Biochemist: The target is an ATP-dependent DNA ligase family profile domain-containing protein from an unclassified Bradyrhizobium.

Target sequence: MMVMQENDRVRLITKGGLDWSKRFPWIVESALKLRQQQFILDGEAVVLGVDGMSDFDALHSREHDQEAQFFAFDMLAGGGDDFRRLPLLLRKQNLAALLARGADGIHAHRSNKARSAPICFATPA

Starting nanobody, numbered sequentially along the chain: QVQLQESGGGLVQAGGSLRLSCATSTHTPSRYLFAWFRQAPGKEREFVAVLKWSDGETDYANSVKNRFTISRDNAKNTVYLQMNSLKPEDTAVYYCAAKKEGSIFRGVGSLDNWGQGTQVTVSS

The predicted pose of the binder on its target:
Amino acid sequence: MMVMQENDRVRLITKGGLDWSKRFPWIVESALKLRQQQFILDGEAVVLGVDGMSDFDALHSREHDQEAQFFAFDMLAGGGDDFRRLPLLLRKQNLAALLARGADGIHAHRSNKARSAPICFATPA
Amino acid sequence: QVQLQESGGGLVQAGGSLRLSCATSTHTPSRYLFAWFRQAPGKEREFVAVLKWSDGETDYANSVKNRFTISRDNAKNTVYLQMNSLKPEDTAVYYCAAKKEGSIFRGVGSLDNWGQGTQVTVSS
Repeated sequence: MMVMQENDRVRLITKGGLDWSKRFPWIVESALKLRQQQFILDGEAVVLGVDGMSDFDALHSREHDQEAQFFAFDMLAGGGDDFRRLPLLLRKQNLAALLARGADGIHAHRSNKARSAPICFATPA
Repeated sequence: QVQLQESGGGLVQAGGSLRLSCATSTHTPSRYLFAWFRQAPGKEREFVAVLKWSDGETDYANSVKNRFTISRDNAKNTVYLQMNSLKPEDTAVYYCAAKKEGSIFRGVGSLDNWGQGTQVTVSS
């Protein structure tokens, strides 16, 4: 899922092109609190269980959509610039800089070595 | 404020190897990422490799993956680029660059610290 912000407008766009901005209000609110007003983040919506682990059943039930948080693993654009031609390490460093002040509903995903999270590999139309 | 000086360039046959060095002047290299870029005549400067000094994390351009290795020597404050299986298309001036952690990298123009470059020429 992508979190796209243009000034005061935030859109949560799925890989299939659906707009889930009304589904995940905490993610939208958290994006509006970030210091940059223009960005595109790639990541996943997650509902955390009581153990702090991702609760996939809670996300699919739709009973906990107001509690969903965003775990970003890439920053595709910021400040009007396209970052997609930058190496992933530099995009992750830009992401860390964006999120350094913290917003309660958006977090940097734990760094792993090489690539986007496997769940992002579905081929779209 | 970081001074960078490349060395180790030269002429090499296709399939050969070279190691470039980038000596850094910073007292606190752990505050920086260090990168190699290259520029062929008439082309834009392109990314080759990057190293985060503090934890040793690295990344590479697809064109050089599995052939080039970026590394560091903490004792010498030096970044290296080991280039193996060289091809004529690797011919370029190679530049070392530095970026502070916590800054936004927007592109080549956002880097403040560049070396003078070292020529690498790969003959067929």

Structural biologist: Every structure and outcome here is a computed prediction, with nothing measured in a lab.

Biochemist: What do Glu57Gln in the nanobody's CDR2 and Lys99Arg in its CDR3 do?

Structural biologist: They are predicted to diminish binding, so the starting nanobody remains our reference. Glu57 rests against target Leu89, and Lys99 grazes target Leu90 and Gln93. The changed nanobody cannot be placed reliably, leaving the cause unclear.

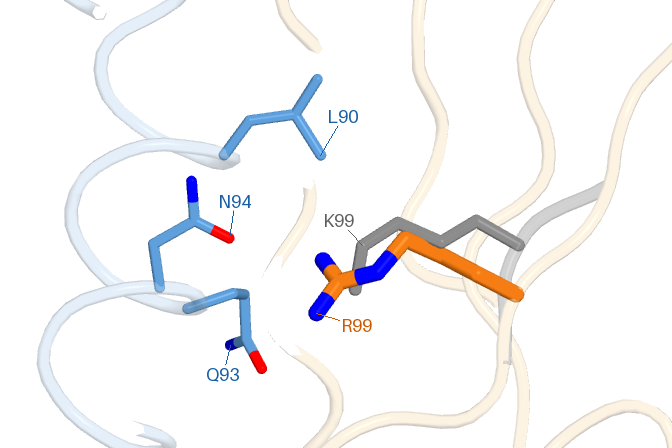
Lys99Arg near target Leu90, Gln93 and Asn94, with the old side chain gray, the new one orange and the target's residues blue. Here and below, any dashes link polar atoms that lie close in one sampled model; the text counts only contacts that most of the models share.

Biochemist: What about Asp59Gly in CDR2 with Phe105Met in CDR3?

Structural biologist: Predicted binding is weaker. In the reference, Asp59 hydrogen-bonds to the backbone of target Leu88 and Leu89, while Phe105 lies against target Leu86 and Leu90. Losing either side chain could matter, but there is no dependable new pose to inspect.

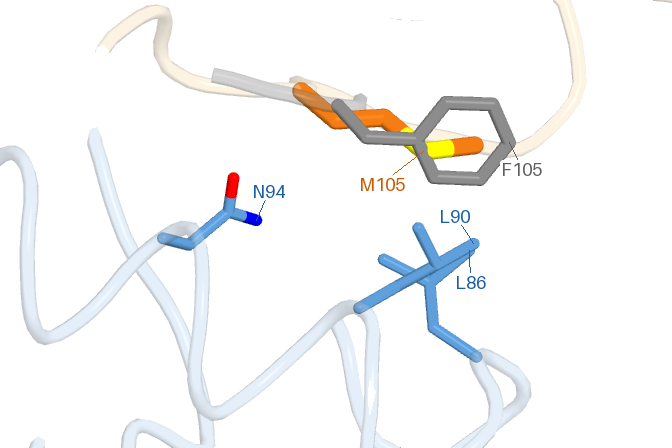
Phe105Met beside target Leu86, Leu90 and Asn94.

Biochemist: And Ile104Trp with Phe105Tyr, both in CDR3?

Structural biologist: This is expected to be a stronger binder and becomes the reference. Ile104 touches target Phe83, Asn94 and Ala97, whereas tryptophan keeps Phe83 and reaches Gln36, Met75 and Gly78. Tyr105 preserves phenylalanine's leucine contacts and its backbone hydrogen bond to target Asn94. The broad indole ring plausibly outweighs contacts lost by binder Lys52 and Arg106, though neither change is isolated.

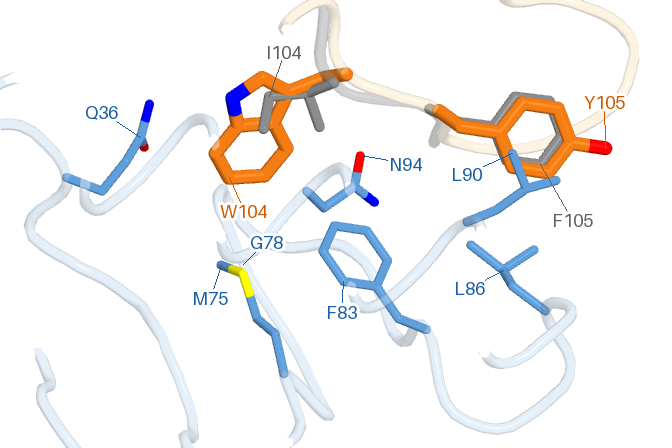
Ile104Trp and Phe105Tyr among target Gln36, Met75, Gly78, Phe83, Leu86, Leu90 and Asn94.

Biochemist: How do Glu101Gln and Tyr105Val fare in that loop?

Structural biologist: They are predicted to diminish binding. Residue 101 still only brushes target Gln93, and valine keeps tyrosine's partners. Binder Lys99 loses contact with target Leu90, but new backbone hydrogen bonds reach target Gln93, so the contacts give no clear explanation. Valine may cover the leucines less fully than a ring.

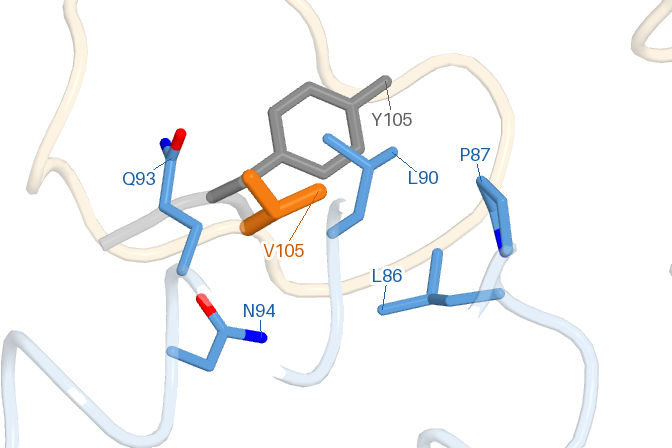
Tyr105Val beside target Leu86, Leu90 and Asn94.

Biochemist: Staying in CDR3, what of Ser103Pro and Tyr105Ile?

Structural biologist: Predicted binding is much weaker, and no reliable pose emerges. Ser103 only skims target Asn94, but proline could distort the loop just as isoleucine removes the ring lying against target Leu86 and Leu90.

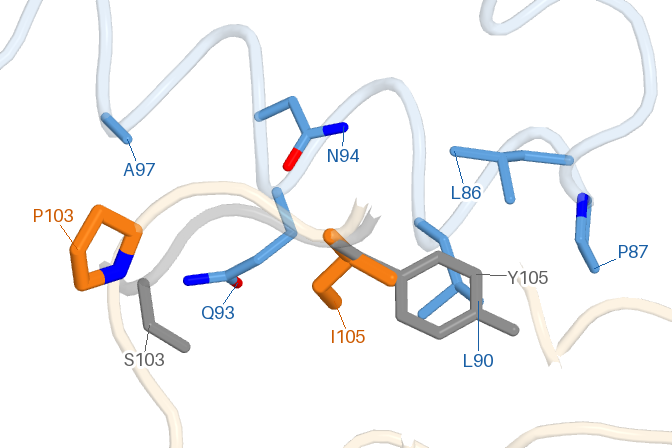
Ser103Pro and Tyr105Ile near target Leu86, Leu90, Asn94 and Ala97.

Biochemist: What happens with Thr58Tyr and Asp59Val in CDR2?

Structural biologist: The design is expected to be a weaker binder. The nanobody shifts, and residue 58, formerly just grazing target Leu89, lies along target Arg115 to Pro118 and forms hydrogen bonds there. Val59 touches target Leu89 but lacks aspartate's hydrogen bonds. The new contacts apparently fail to compensate.

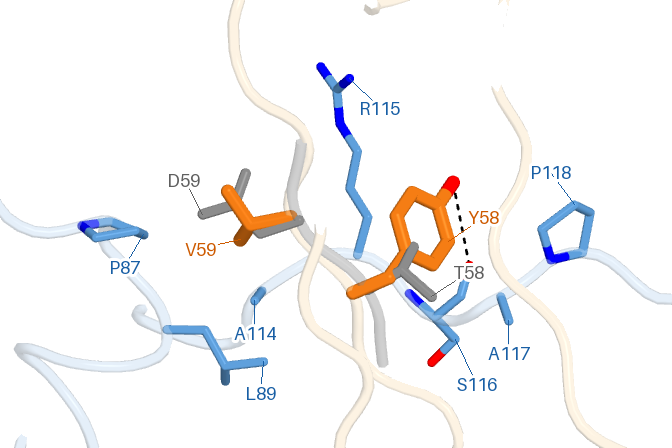
Thr58Tyr and Asp59Val near target Leu89 and Arg115 to Pro118, with the old binder laid onto the new pose.

Biochemist: And Lys52Tyr in CDR2 with Arg106Ser in CDR3?

Structural biologist: The pair is predicted to diminish binding sharply. Lys52 lightly touches target Leu89 and Gln93, and Arg106 forms a salt bridge with target Asp81. Serine cannot supply that charge, a plausible cost, although no trustworthy pose is available to confirm it.

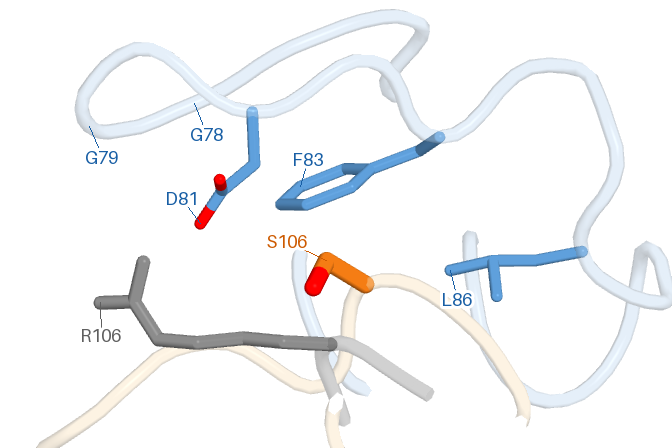
Arg106Ser near target Gly78, Asp81 and Phe83.

Biochemist: What do Glu101Val and Gly102Glu do in CDR3?

Structural biologist: They are predicted to boost binding, and both join the reference. Where Glu101 merely brushes target Gln93, Val101 hydrogen-bonds to it through its backbone. Residue 102 stays peripheral, near target Ala97. Binder Trp104 gains a hydrogen bond to the backbone of target Asn94, and binder Val50 meets target Leu90. That suggests a closer fit, which could stem from either change.

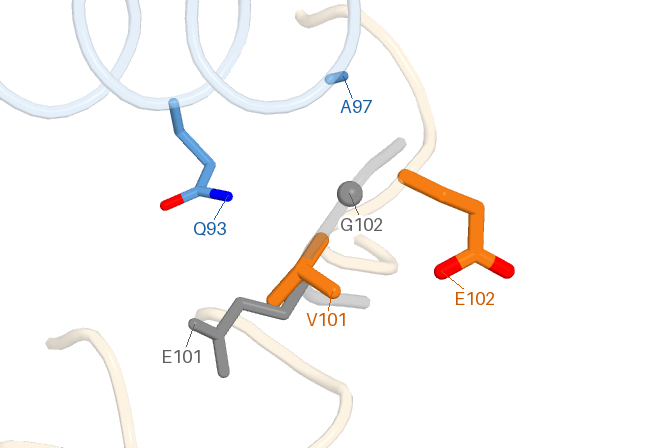
Glu101Val and Gly102Glu beside target Gln93 and Ala97.

Biochemist: How about Asp59Ser with Tyr105Phe?

Structural biologist: Predicted binding is far weaker, with no convincing placement. Phenylalanine already fits against target Leu86 and Leu90 in the starting nanobody, so suspicion falls more on serine, which may be too short to reach the backbone of target Leu88 and Leu89.

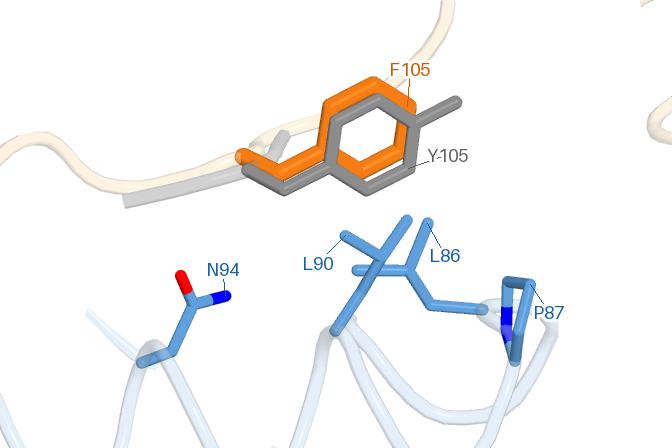
Tyr105Phe beside target Leu86, Pro87, Leu90 and Asn94.

Biochemist: And Gly56Tyr in CDR2 with Tyr105Pro?

Structural biologist: A much weaker binder is expected. Residue 56 makes no lasting contact in either form. Pro105 touches target Asn94 but gives up the leucine contacts and has no amide hydrogen to donate. The nanobody also moves, and its Asp59 loses hold of target Leu88 and Leu89.

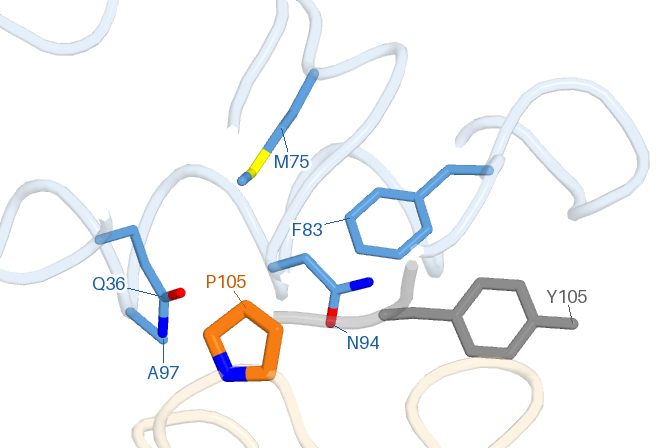
Tyr105Pro near target Phe83, Asn94 and Ala97, with the old binder laid onto the new pose.

Biochemist: What about Asp59Glu with Gly107Ala in CDR3?

Structural biologist: Together they are predicted to diminish binding greatly. Glutamate keeps the hydrogen bonds to target Leu88 and Leu89, and residue 107 still skims target Leu86, so local contacts don't explain it. Elsewhere, binder Val50 and Lys99 lose target Leu90, and Trp104 loses its hydrogen bond to target Asn94. Added bulk at either position may disturb the wider fit.

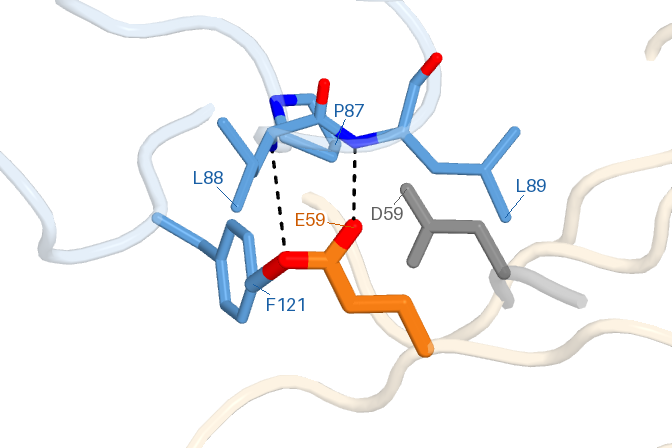
Asp59Glu beside target Pro87, Leu88, Leu89 and Phe121.

Biochemist: What comes of Ser103Lys and Gly107Thr?

Structural biologist: Predicted binding is much weaker. Both positions remain marginal to the interface, but the pose moves: binder Leu33 loses target Gln93, and binder Val50 and Lys99 lose target Leu90. Both designs replacing Gly107 fare badly, so the loop may need glycine's flexibility, though each carries another change.

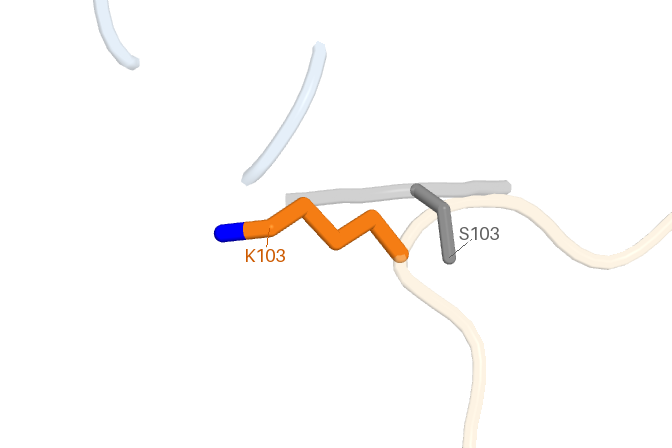
Ser103Lys, with no target residue close enough to be drawn.

Biochemist: And Val50Leu in CDR2 with Ser103Asp?

Structural biologist: This is expected to be a weaker binder. Leucine meets target Leu89 and Leu90 just as valine does, and aspartate, like serine, hardly reaches target Asn94. The contacts leave the result unexplained.

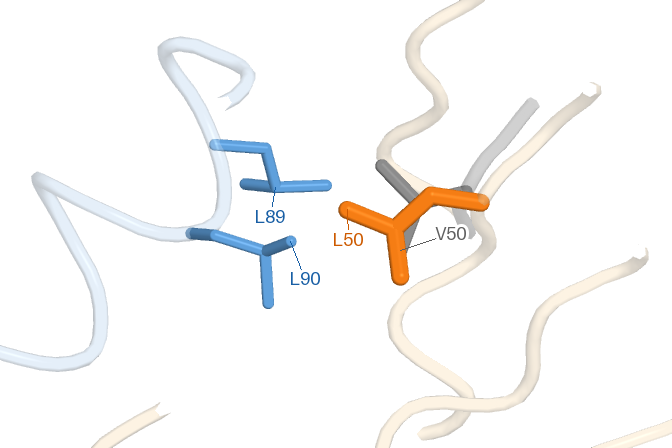
Val50Leu against target Leu89 and Leu90.

Biochemist: What if Trp104Ile and Tyr105Phe restore the starting residues?

Structural biologist: Predicted binding is far weaker. Isoleucine retains target Phe83 and Asn94 but loses Gln36, Met75, Gly78, Leu98 and the hydrogen bond to Asn94's backbone. Phenylalanine keeps tyrosine's contacts, which points to the missing tryptophan without proving it responsible.

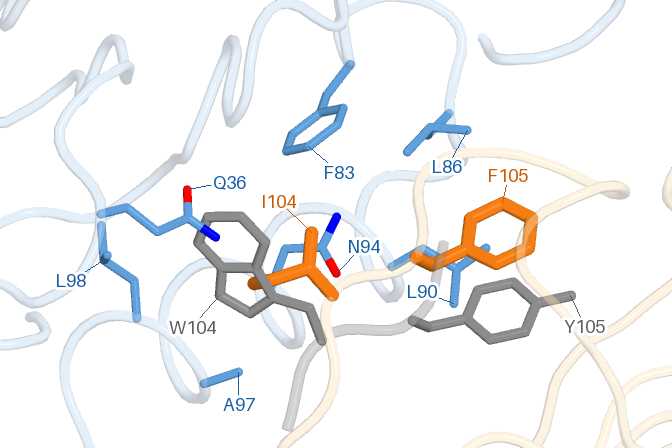
Trp104Ile and Tyr105Phe among target Gln36, Phe83, Leu86, Leu90, Asn94 and Leu98.

Biochemist: How does Leu33Met in CDR1 do with Ser103Val?

Structural biologist: The pair is predicted to boost binding and enters the reference. Methionine keeps leucine's contacts with target Leu89 and Gln93 and adds Leu90, which binder Lys99 relinquishes. Val103, like serine, only grazes target Asn94. Flexible methionine may fit the leucine patch better, although valine could contribute by shaping the loop.

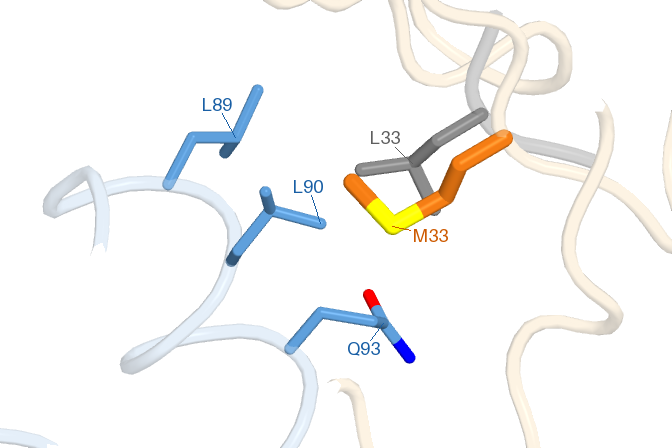
Leu33Met beside target Leu89, Leu90 and Gln93.

Biochemist: And Thr58Ser with Asp59Trp?

Structural biologist: Predicted binding is about the same, so the reference stands. Residue 58 still just brushes target Leu89. Tryptophan gives up aspartate's hydrogen bonds and spreads over target Pro87, Leu88 and Leu89, so nonpolar contact may substitute for them.

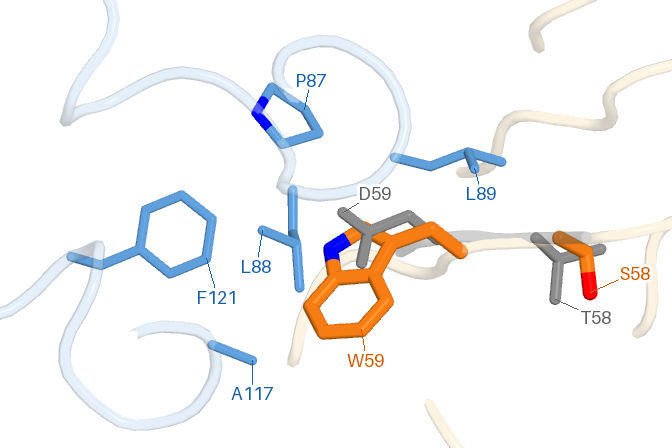
Thr58Ser and Asp59Trp near target Pro87, Leu88, Leu89, Ala117 and Phe121.

Biochemist: Which design is best overall?

Structural biologist: The one carrying Leu33Met, Glu101Val, Gly102Glu, Ser103Val, Ile104Trp and Phe105Tyr. Its interface is modelled with confidence, and its predicted binding is far stronger than the starting nanobody's.

Its sequence: QVQLQESGGGLVQAGGSLRLSCATSTHTPSRYMFAWFRQAPGKEREFVAVLKWSDGETDYANSVKNRFTISRDNAKNTVYLQMNSLKPEDTAVYYCAAKKVEVWYRGVGSLDNWGQGTQVTVSS

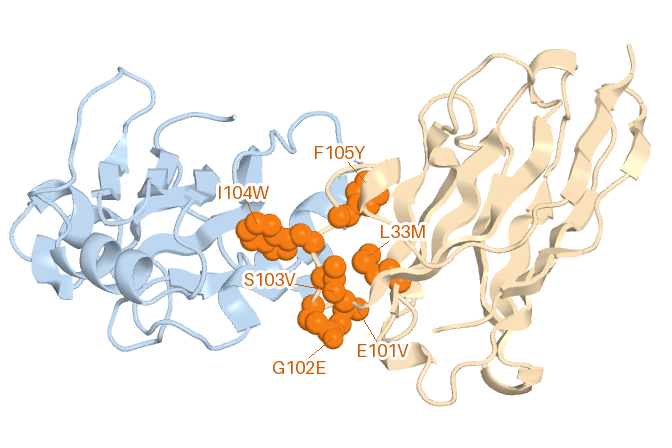
The whole final complex, with the target pale blue, the binder pale orange and side chains that differ from the start as orange spheres.

Biochemist: So what does this target want from a binder?

Structural biologist: The predictions favor nonpolar cover for target Leu86, Pro87, Leu89 and Leu90, supplied by binder Met33, Phe47, Val50 and an aromatic ring at 105. They also favor tryptophan at 104, spanning the surface around target Met75, Phe83 and Leu98.

Polar contacts complete the fit. Binder Arg106 pairs with target Asp81, while the backbone at binder positions 101 and 105 hydrogen-bonds to target Gln93 and Asn94, respectively. Binder Asp59 holds the backbone of target Leu88 and Leu89, and among its replacements only tryptophan appears in a design that keeps pace.

Because the changes come in pairs, single-position lessons remain inferences. With that caution, the predictions argue against shrinking Trp104, removing the ring at 105, neutralizing Arg106, enlarging Gly107, or putting glycine, serine, valine or glutamate at 59.